# Tuning a minibinder against an Actinomycetes phosphotransferase

A tryptophan on a loop marks this site on the target, a phosphotransferase from Actinomycetes. Nearby, a helix presents a phenylalanine, a tyrosine and an arginine, and a 63-residue minibinder lies against both helix and loop. Every structure and effect on binding described here is computed, not measured.

Target sequence: WSARPGYAVLKQFYSRGRAGALKLGRPEVTPAVRAVSQALDRHAAAYYREFEAGPLTLLHGDSHLGNTFSTSDGRSGLLDWQVVWQGPGLREVSYWMTTGLGPEMRRAHERELLERYLDGLRSGGVPDVPQYGTAFERYRLFSAEAWDATAMTINWPGLQAEENAEAAWRRACVAVEDLDTASLLNRLR

Starting binder: MKKEEIEEILKDKKIKNILIDILKELGIIFHNNKGDEEEILINILKSFSKKEVMELIKSYLEQ

Predicted structure:
Amino acid sequence: WSARPGYAVLKQFYSRGRAGALKLGRPEVTPAVRAVSQALDRHAAAYYREFEAGPLTLLHGDSHLGNTFSTSDGRSGLLDWQVVWQGPGLREVSYWMTTGLGPEMRRAHERELLERYLDGLRSGGVPDVPQYGTAFERYRLFSAEAWDATAMTINWPGLQAEENAEAAWRRACVAVEDLDTASLLNRLR
Amino acid sequence: MKKEEIEEILKDKKIKNILIDILKELGIIFHNNKGDEEEILINILKSFSKKEVMELIKSYLEQ
């Protein structure tokens, strides 16, 4: 959480990455995208309490379910949902859905995929699985972390293949707008 | 910073290794190619001033 050693350094690092991404002149930088960036700067301590690792940790193979399952057309990613509930948590699910699916595919299947994830947890014996509404709010919260990871990769070449970074950035920018992620972030105390 | 300033800083192998360790703690994975490590470091450090980089190193060593 926000009192751990090095937090000020991590905050500065991520804030600089976001600022750089917003200055690249990319067409995806809408008012909604700027609002998410501003909310992350303003509410960093509250947001950081929701997870223990920085957004760049999502770039590991376990965090990149789409890359792990070779979802070249997006359809095979939908077919791989049974694997999702066995390993990754909602943090990784949000990352995959908001960066790994085209916006039209995500919009069409977002509720269905989340419901199947939650049903998978229940079938696997996980206690206290949240209702969809609560899970969706968490999913929206994690979309800010997912967007933040894409901002790092678009701003600093070498962290991801350029084509992957650009695709993920575009998808995440649309997702935070669709999900109104900034409004959720601004309600954190 | 400009590339040349960064390359001068990275000549000190102790400093370079500390910066690599910091990036690994942020979740950055380096491949086994040393050219890739330095290129990634240069790309990231261009976003910071020398003062900011030295403060980053100091904060990391004091944790």

All mutations are in the binder. Each mutant is made from, and compared with, the baseline, meaning the best design so far.

## I40H+S47Q

Problem: How does I40H+S47Q, in helix 3, affect binding?

Solution: It is predicted to weaken binding and is dropped. Binder I40 rests on target G158, while S47 hydrogen-bonds to target W156 and, through the backbone, R16. A polar ring and a longer amide may fit these close quarters poorly, but the mutant cannot be placed reliably.

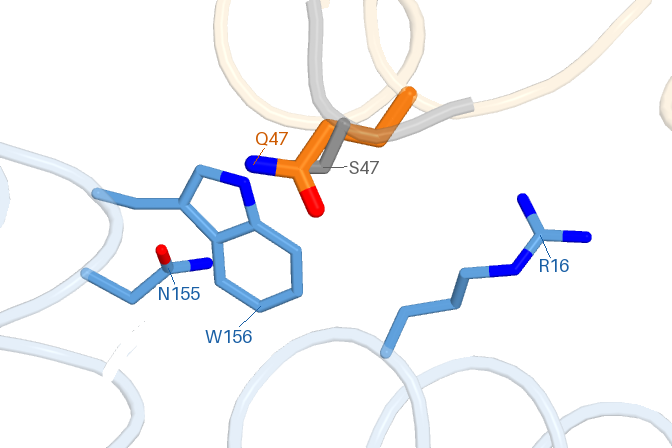
S47Q beside target R16, N155 and W156, with the old side chain gray, the new one orange and target residues blue. The close-ups each come from a single predicted structure, whose polar contacts are dashed; the description keeps to bonds found in a majority of the models.

## I29T+E52Q

Problem: What follows from I29T+E52Q?

Solution: The mutant ranks worse, so the baseline stays. Binder I29, in the loop after helix 2, touches target H60, and E52 in helix 4 bonds with target Q12 and R16. The new pose is uncertain, but threonine offers less nonpolar surface, and neutral glutamine cannot keep the R16 salt bridge.

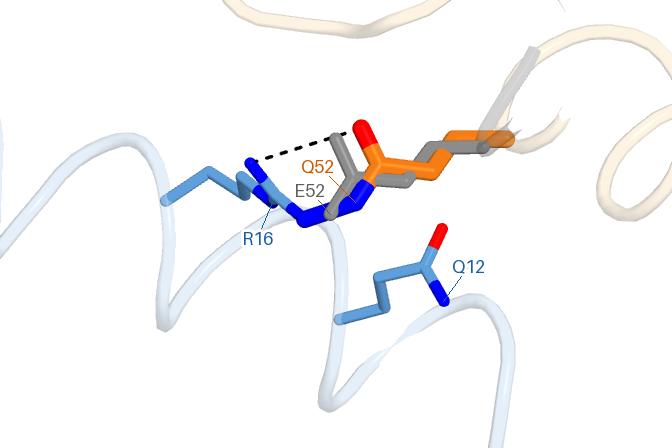
E52Q with target Q12 and R16.

## G27S+I44M+L56Y

Problem: How does G27S+I44M+L56Y compare?

Solution: Predicted binding is essentially unchanged, and the mutations are not kept. Loop position 27 loses its backbone hydrogen bond to target H60. Binder M44 in helix 3 still meets target F13 and W156, while the larger Y56 in helix 4 reaches target Q12 and F13 as well as V9. The binder shifts, and gains and losses may cancel.

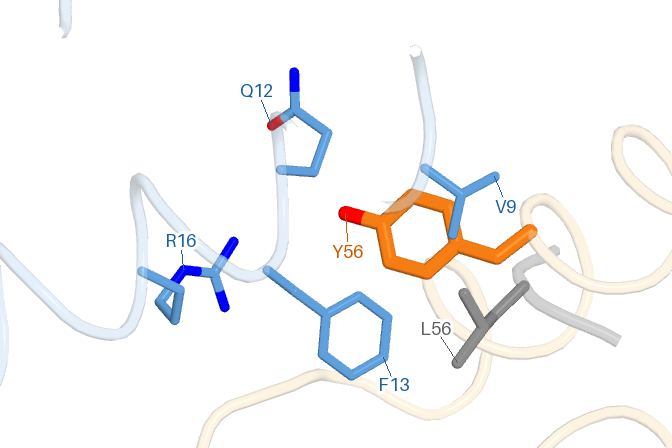
L56Y with target V9, Q12, F13 and R16.

## L23A+L26M+I29L

Problem: What does L23A+L26M+I29L do?

Solution: It is expected to reduce affinity and is discarded. In helix 2, binder L23 leans on target F13, and L26 on target L10, F13 and Y14. Shortening one and reshaping the other may loosen this hydrophobic cluster. With no dependable pose, and the I29 contact with target H60 also at stake, the cause stays open.

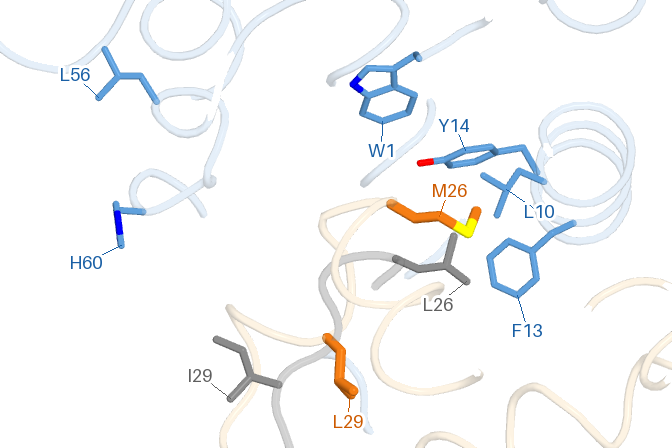
L26M+I29L near target L10, F13, Y14 and H60.

## L26I+N43Q+E52Q

Problem: Where does L26I+N43Q+E52Q rank?

Solution: It ranks worse and is set aside. The mutations alter binder L26 in the hydrophobic cluster, lengthen N43 in helix 3, which hydrogen-bonds to the target P157 backbone, and remove the charge facing target R16. Any could matter, and the new contacts are unresolved.

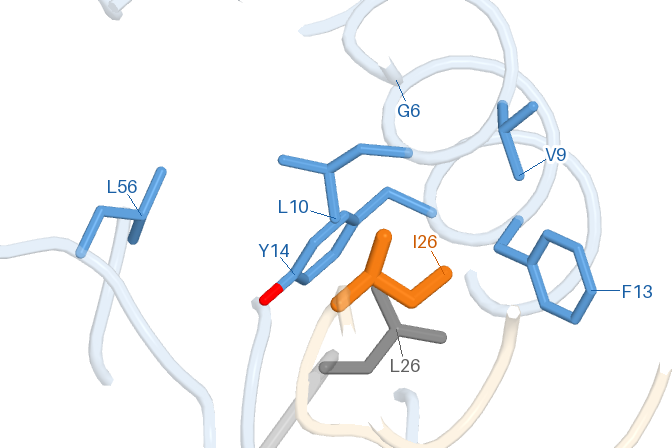
L26I among target V9, L10, F13 and Y14.

## L26V+I28L

Problem: What is the effect of L26V+I28L?

Solution: The pair is predicted to strengthen binding and becomes the baseline. In a shifted pose, binder V26 contacts target V9, L10 and F13 and forms a backbone hydrogen bond with Y14. Loop residue 28, formerly against target L56 and L159, now nestles among F13, Y14, L59, M152, W156 and L159. The smaller valine may let leucine settle into this hydrophobic pocket.

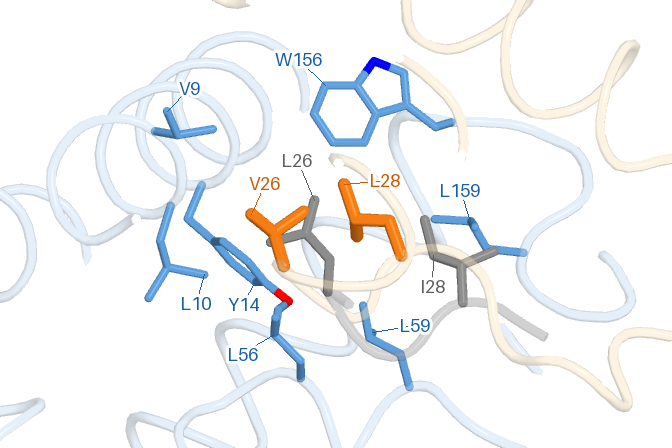
L26V+I28L with target V9, L10, Y14, W156 and L159.

## L28V

Problem: How does L28V fare alone?

Solution: It is computed to be unfavorable, so leucine stays. Of the pocket residues that binder L28 touches, valine reaches only target F13, and binder I22 loses its own contact with that ring. Valine, one carbon shorter, appears too small for the space.

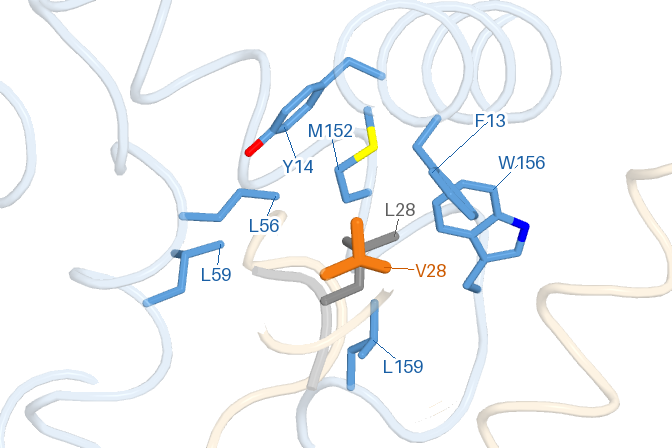
L28V with target F13, Y14, M152, W156 and L159.

## S47K

Problem: What happens with S47K?

Solution: Affinity is expected to fall sharply, and serine is retained. Binder S47 lies against target W156 and hydrogen-bonds to it, whereas the mutant finds no convincing pose. A long, positive lysine may crowd the tryptophan and repel nearby target R16.

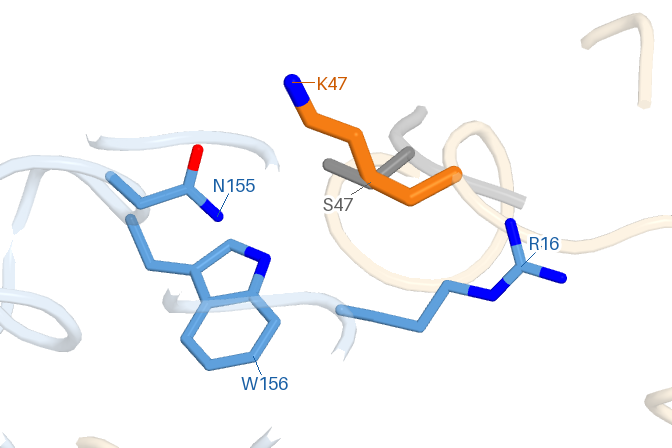
S47K beside target R16, N155 and W156.

## N43H+I44F+S47I

Problem: What does N43H+I44F+S47I bring to helix 3?

Solution: It ranks far worse and is dropped. The original residues fit against target F13, W156 and P157, with hydrogen bonds from binder N43 and S47. Every replacement is bulkier, and isoleucine lacks a hydroxyl. Crowding is plausible, though the mutant's placement is too uncertain to confirm it.

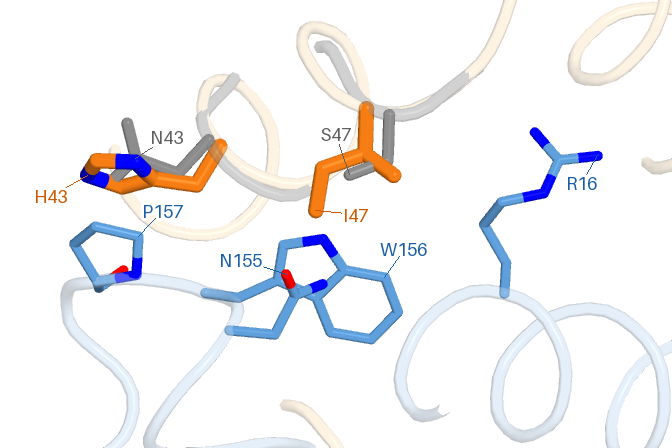
N43H+S47I laid onto the baseline pose, near target R16, W156 and P157.

## L56I+S59K

Problem: How does L56I+S59K, in helix 4, compare?

Solution: It is expected to enhance affinity, and both mutations carry forward. Binder I56 meets target V9, Q12 and F13, just as leucine does in the baseline. Position 59 goes from grazing target A8 and V9 to grazing V9 and Q12. Such similar contacts do not explain the gain.

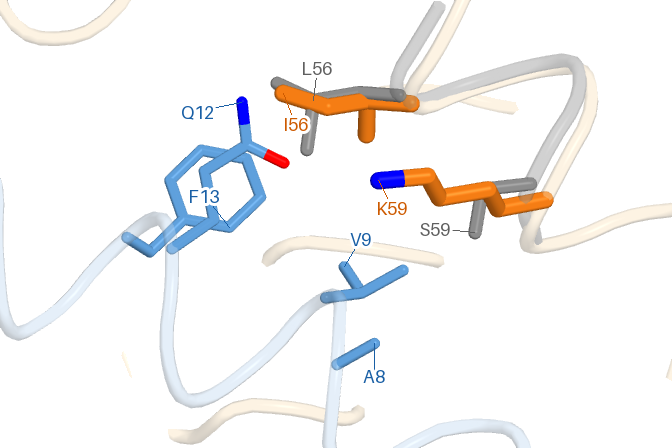
L56I+S59K with target A8, V9, Q12 and F13.

## L23I+F48N

Problem: What comes of L23I+F48N?

Solution: Binding is predicted to weaken greatly, so neither is kept. Binder L23 and F48, the latter just after helix 3, both cover target F13, and F48 also lies against target R16. No reliable pose emerges. Polar asparagine probably cannot replace the aromatic ring, although isoleucine's branching may contribute.

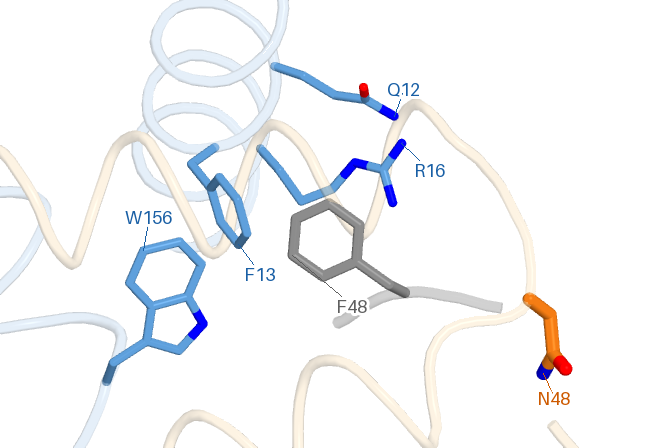
F48N laid onto the baseline pose, with target Q12, F13, R16 and W156.

## G27M+F30K

Problem: What does G27M+F30K do in the loop after helix 2?

Solution: It ranks better and becomes the baseline. Binder M27, like glycine, only brushes target Y14, and K30 gives up phenylalanine's contact with target L59. Farther along, binder K34 gains a backbone hydrogen bond with target G158 and touches Q160 and A161. The benefit may therefore come from a rearranged loop.

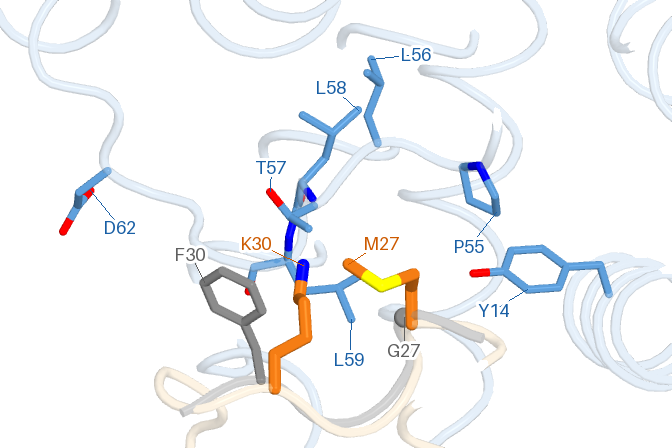
G27M+F30K near target Y14, L56, L58 and L59.

## M27F+K30Y

Problem: And M27F+K30Y at the same positions?

Solution: This pair is computed to be unfavorable and is not adopted. Binder F27 enters the pocket around target F13, Y14, M152 and W156, and Y30 reaches target L159. However, binder L28 loses target F13 and Y14, and binder V26 loses target V9. The phenylalanine seems to compete with an existing anchor.

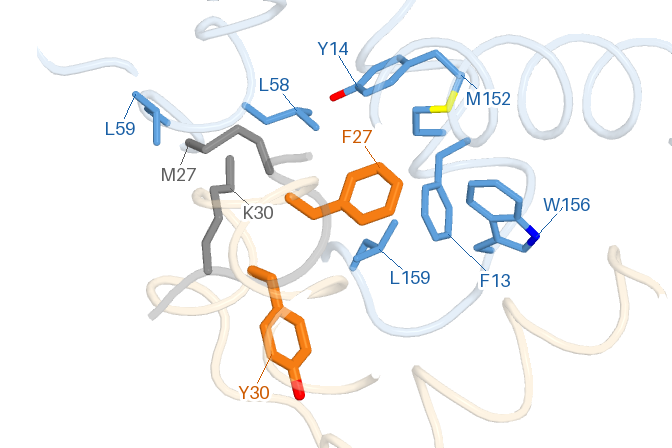
M27F+K30Y with target F13, Y14, M152, W156 and L159.

## K34V

Problem: What is the effect of K34V?

Solution: It is predicted to strengthen binding and joins the baseline. Valine keeps the loop's backbone bond to target G158 and its contacts with Q160 and A161, and now also presses against G158. Binder S47 gains contact with target R16. A compact, branched side chain may steady the paired backbones.

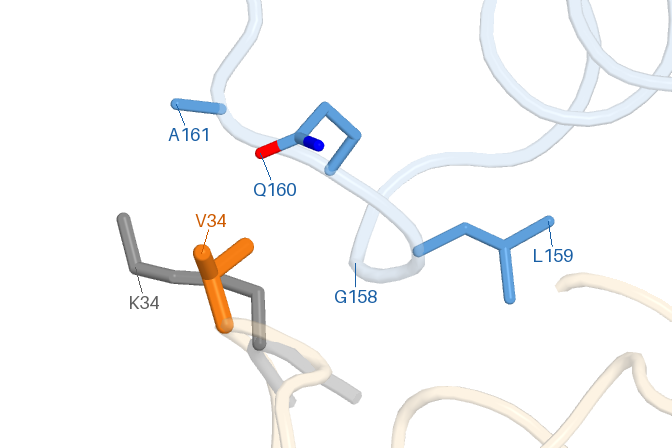
K34V with target G158, L159, Q160 and A161.

## M27G+G35A+Y60H

Problem: Where does M27G+G35A+Y60H rank?

Solution: It ranks better, and all three carry forward. Binder A35 keeps glycine's backbone bond with target G158 and adds packing there, plausibly through its methyl group. Position 27 still skims target Y14, position 60 in helix 4 loses a faint contact with target V9, and binder S47 stops packing against target R16. No single mutation can be credited.

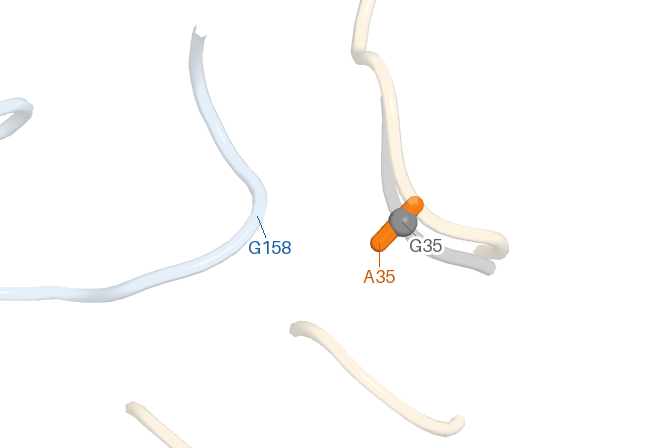
G35A beside target G158.

## I40Y+I44T

Problem: What follows from I40Y+I44T?

Solution: A large loss of affinity is expected, so the baseline stands. Binder Y40 keeps target G158 and L159 and adds a hydrogen bond to the W156 backbone, while T44 still touches target F13 and W156. Yet binder N33 and V34 lose their hydrogen bonds to the target loop. Tyrosine may wedge the loops apart, and polar threonine may suit the aromatic surface poorly.

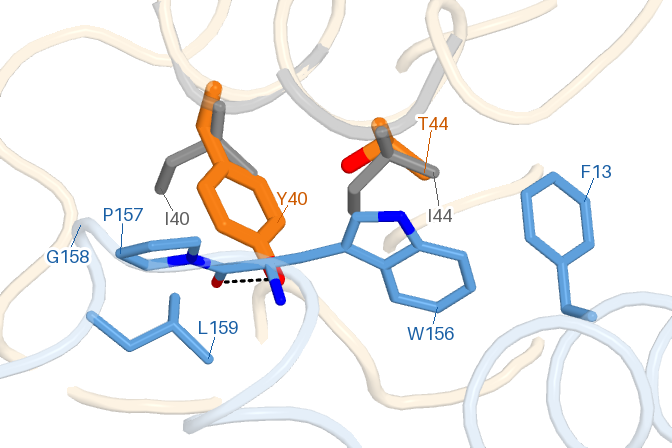
I40Y+I44T with target F13, W156, G158 and L159.

## V34S+I44L+I56Y

Problem: How does V34S+I44L+I56Y fare?

Solution: It is computed to be strongly unfavorable and is discarded. Binder L44 and Y56 keep the same partners, and Y56 adds a hydrogen bond to target Q12. But S34 makes no lasting contact, and binder N33 and A35 lose their bonds to target L159 and G158. Release of this loop probably outweighs the new bond.

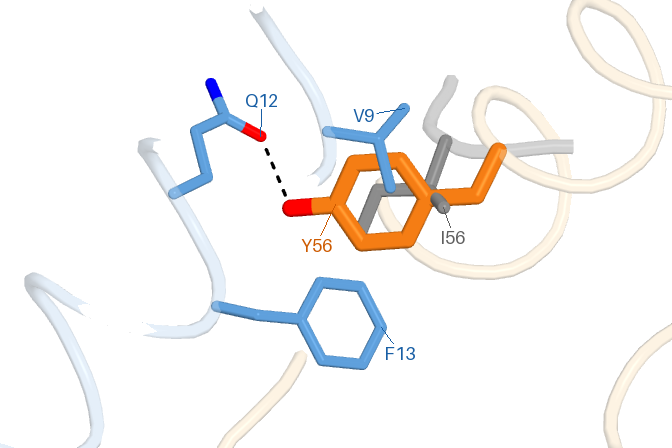
I56Y with target V9, Q12 and F13.

## L26V+I28L+F30K+K34V+G35A+L56I+S59K+Y60H

The best design carries these mutations and ranks far better than the starting binder.

Final binder: MKKEEIEEILKDKKIKNILIDILKEVGLIKHNNVADEEEILINILKSFSKKEVMEIIKKHLEQ

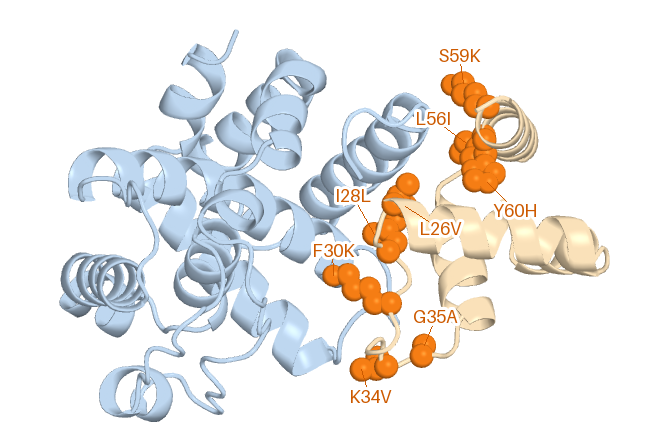
The final complex, with the target pale blue, the binder pale orange and side chains that differ from the start as orange spheres.

## What does this target want from a binder?

The predictions favor a hydrophobic cover over target F13 and W156, supplied by binder I22, L23, V26, L28, I44, F48 and I56. At position 28, leucine reaches pocket residues that valine misses.

They also favor backbone pairing with target G158 through compact, nonpolar residues at binder positions 34 and 35, flanked by N33 and I40. On the polar side, binder N43 bonds to the target P157 backbone, a small serine at 47 bonds to target W156, and acidic E52 pairs with target R16.

Lysine at 47 is disfavored on its own. Other bulky residues at 40, 43 or 47, polar ones at 44 or 48, and loss of the charge at 52 all look risky, though that evidence comes from combined mutations. Added contacts are not expected to help when they displace binder L28 or break the pairing between the loops.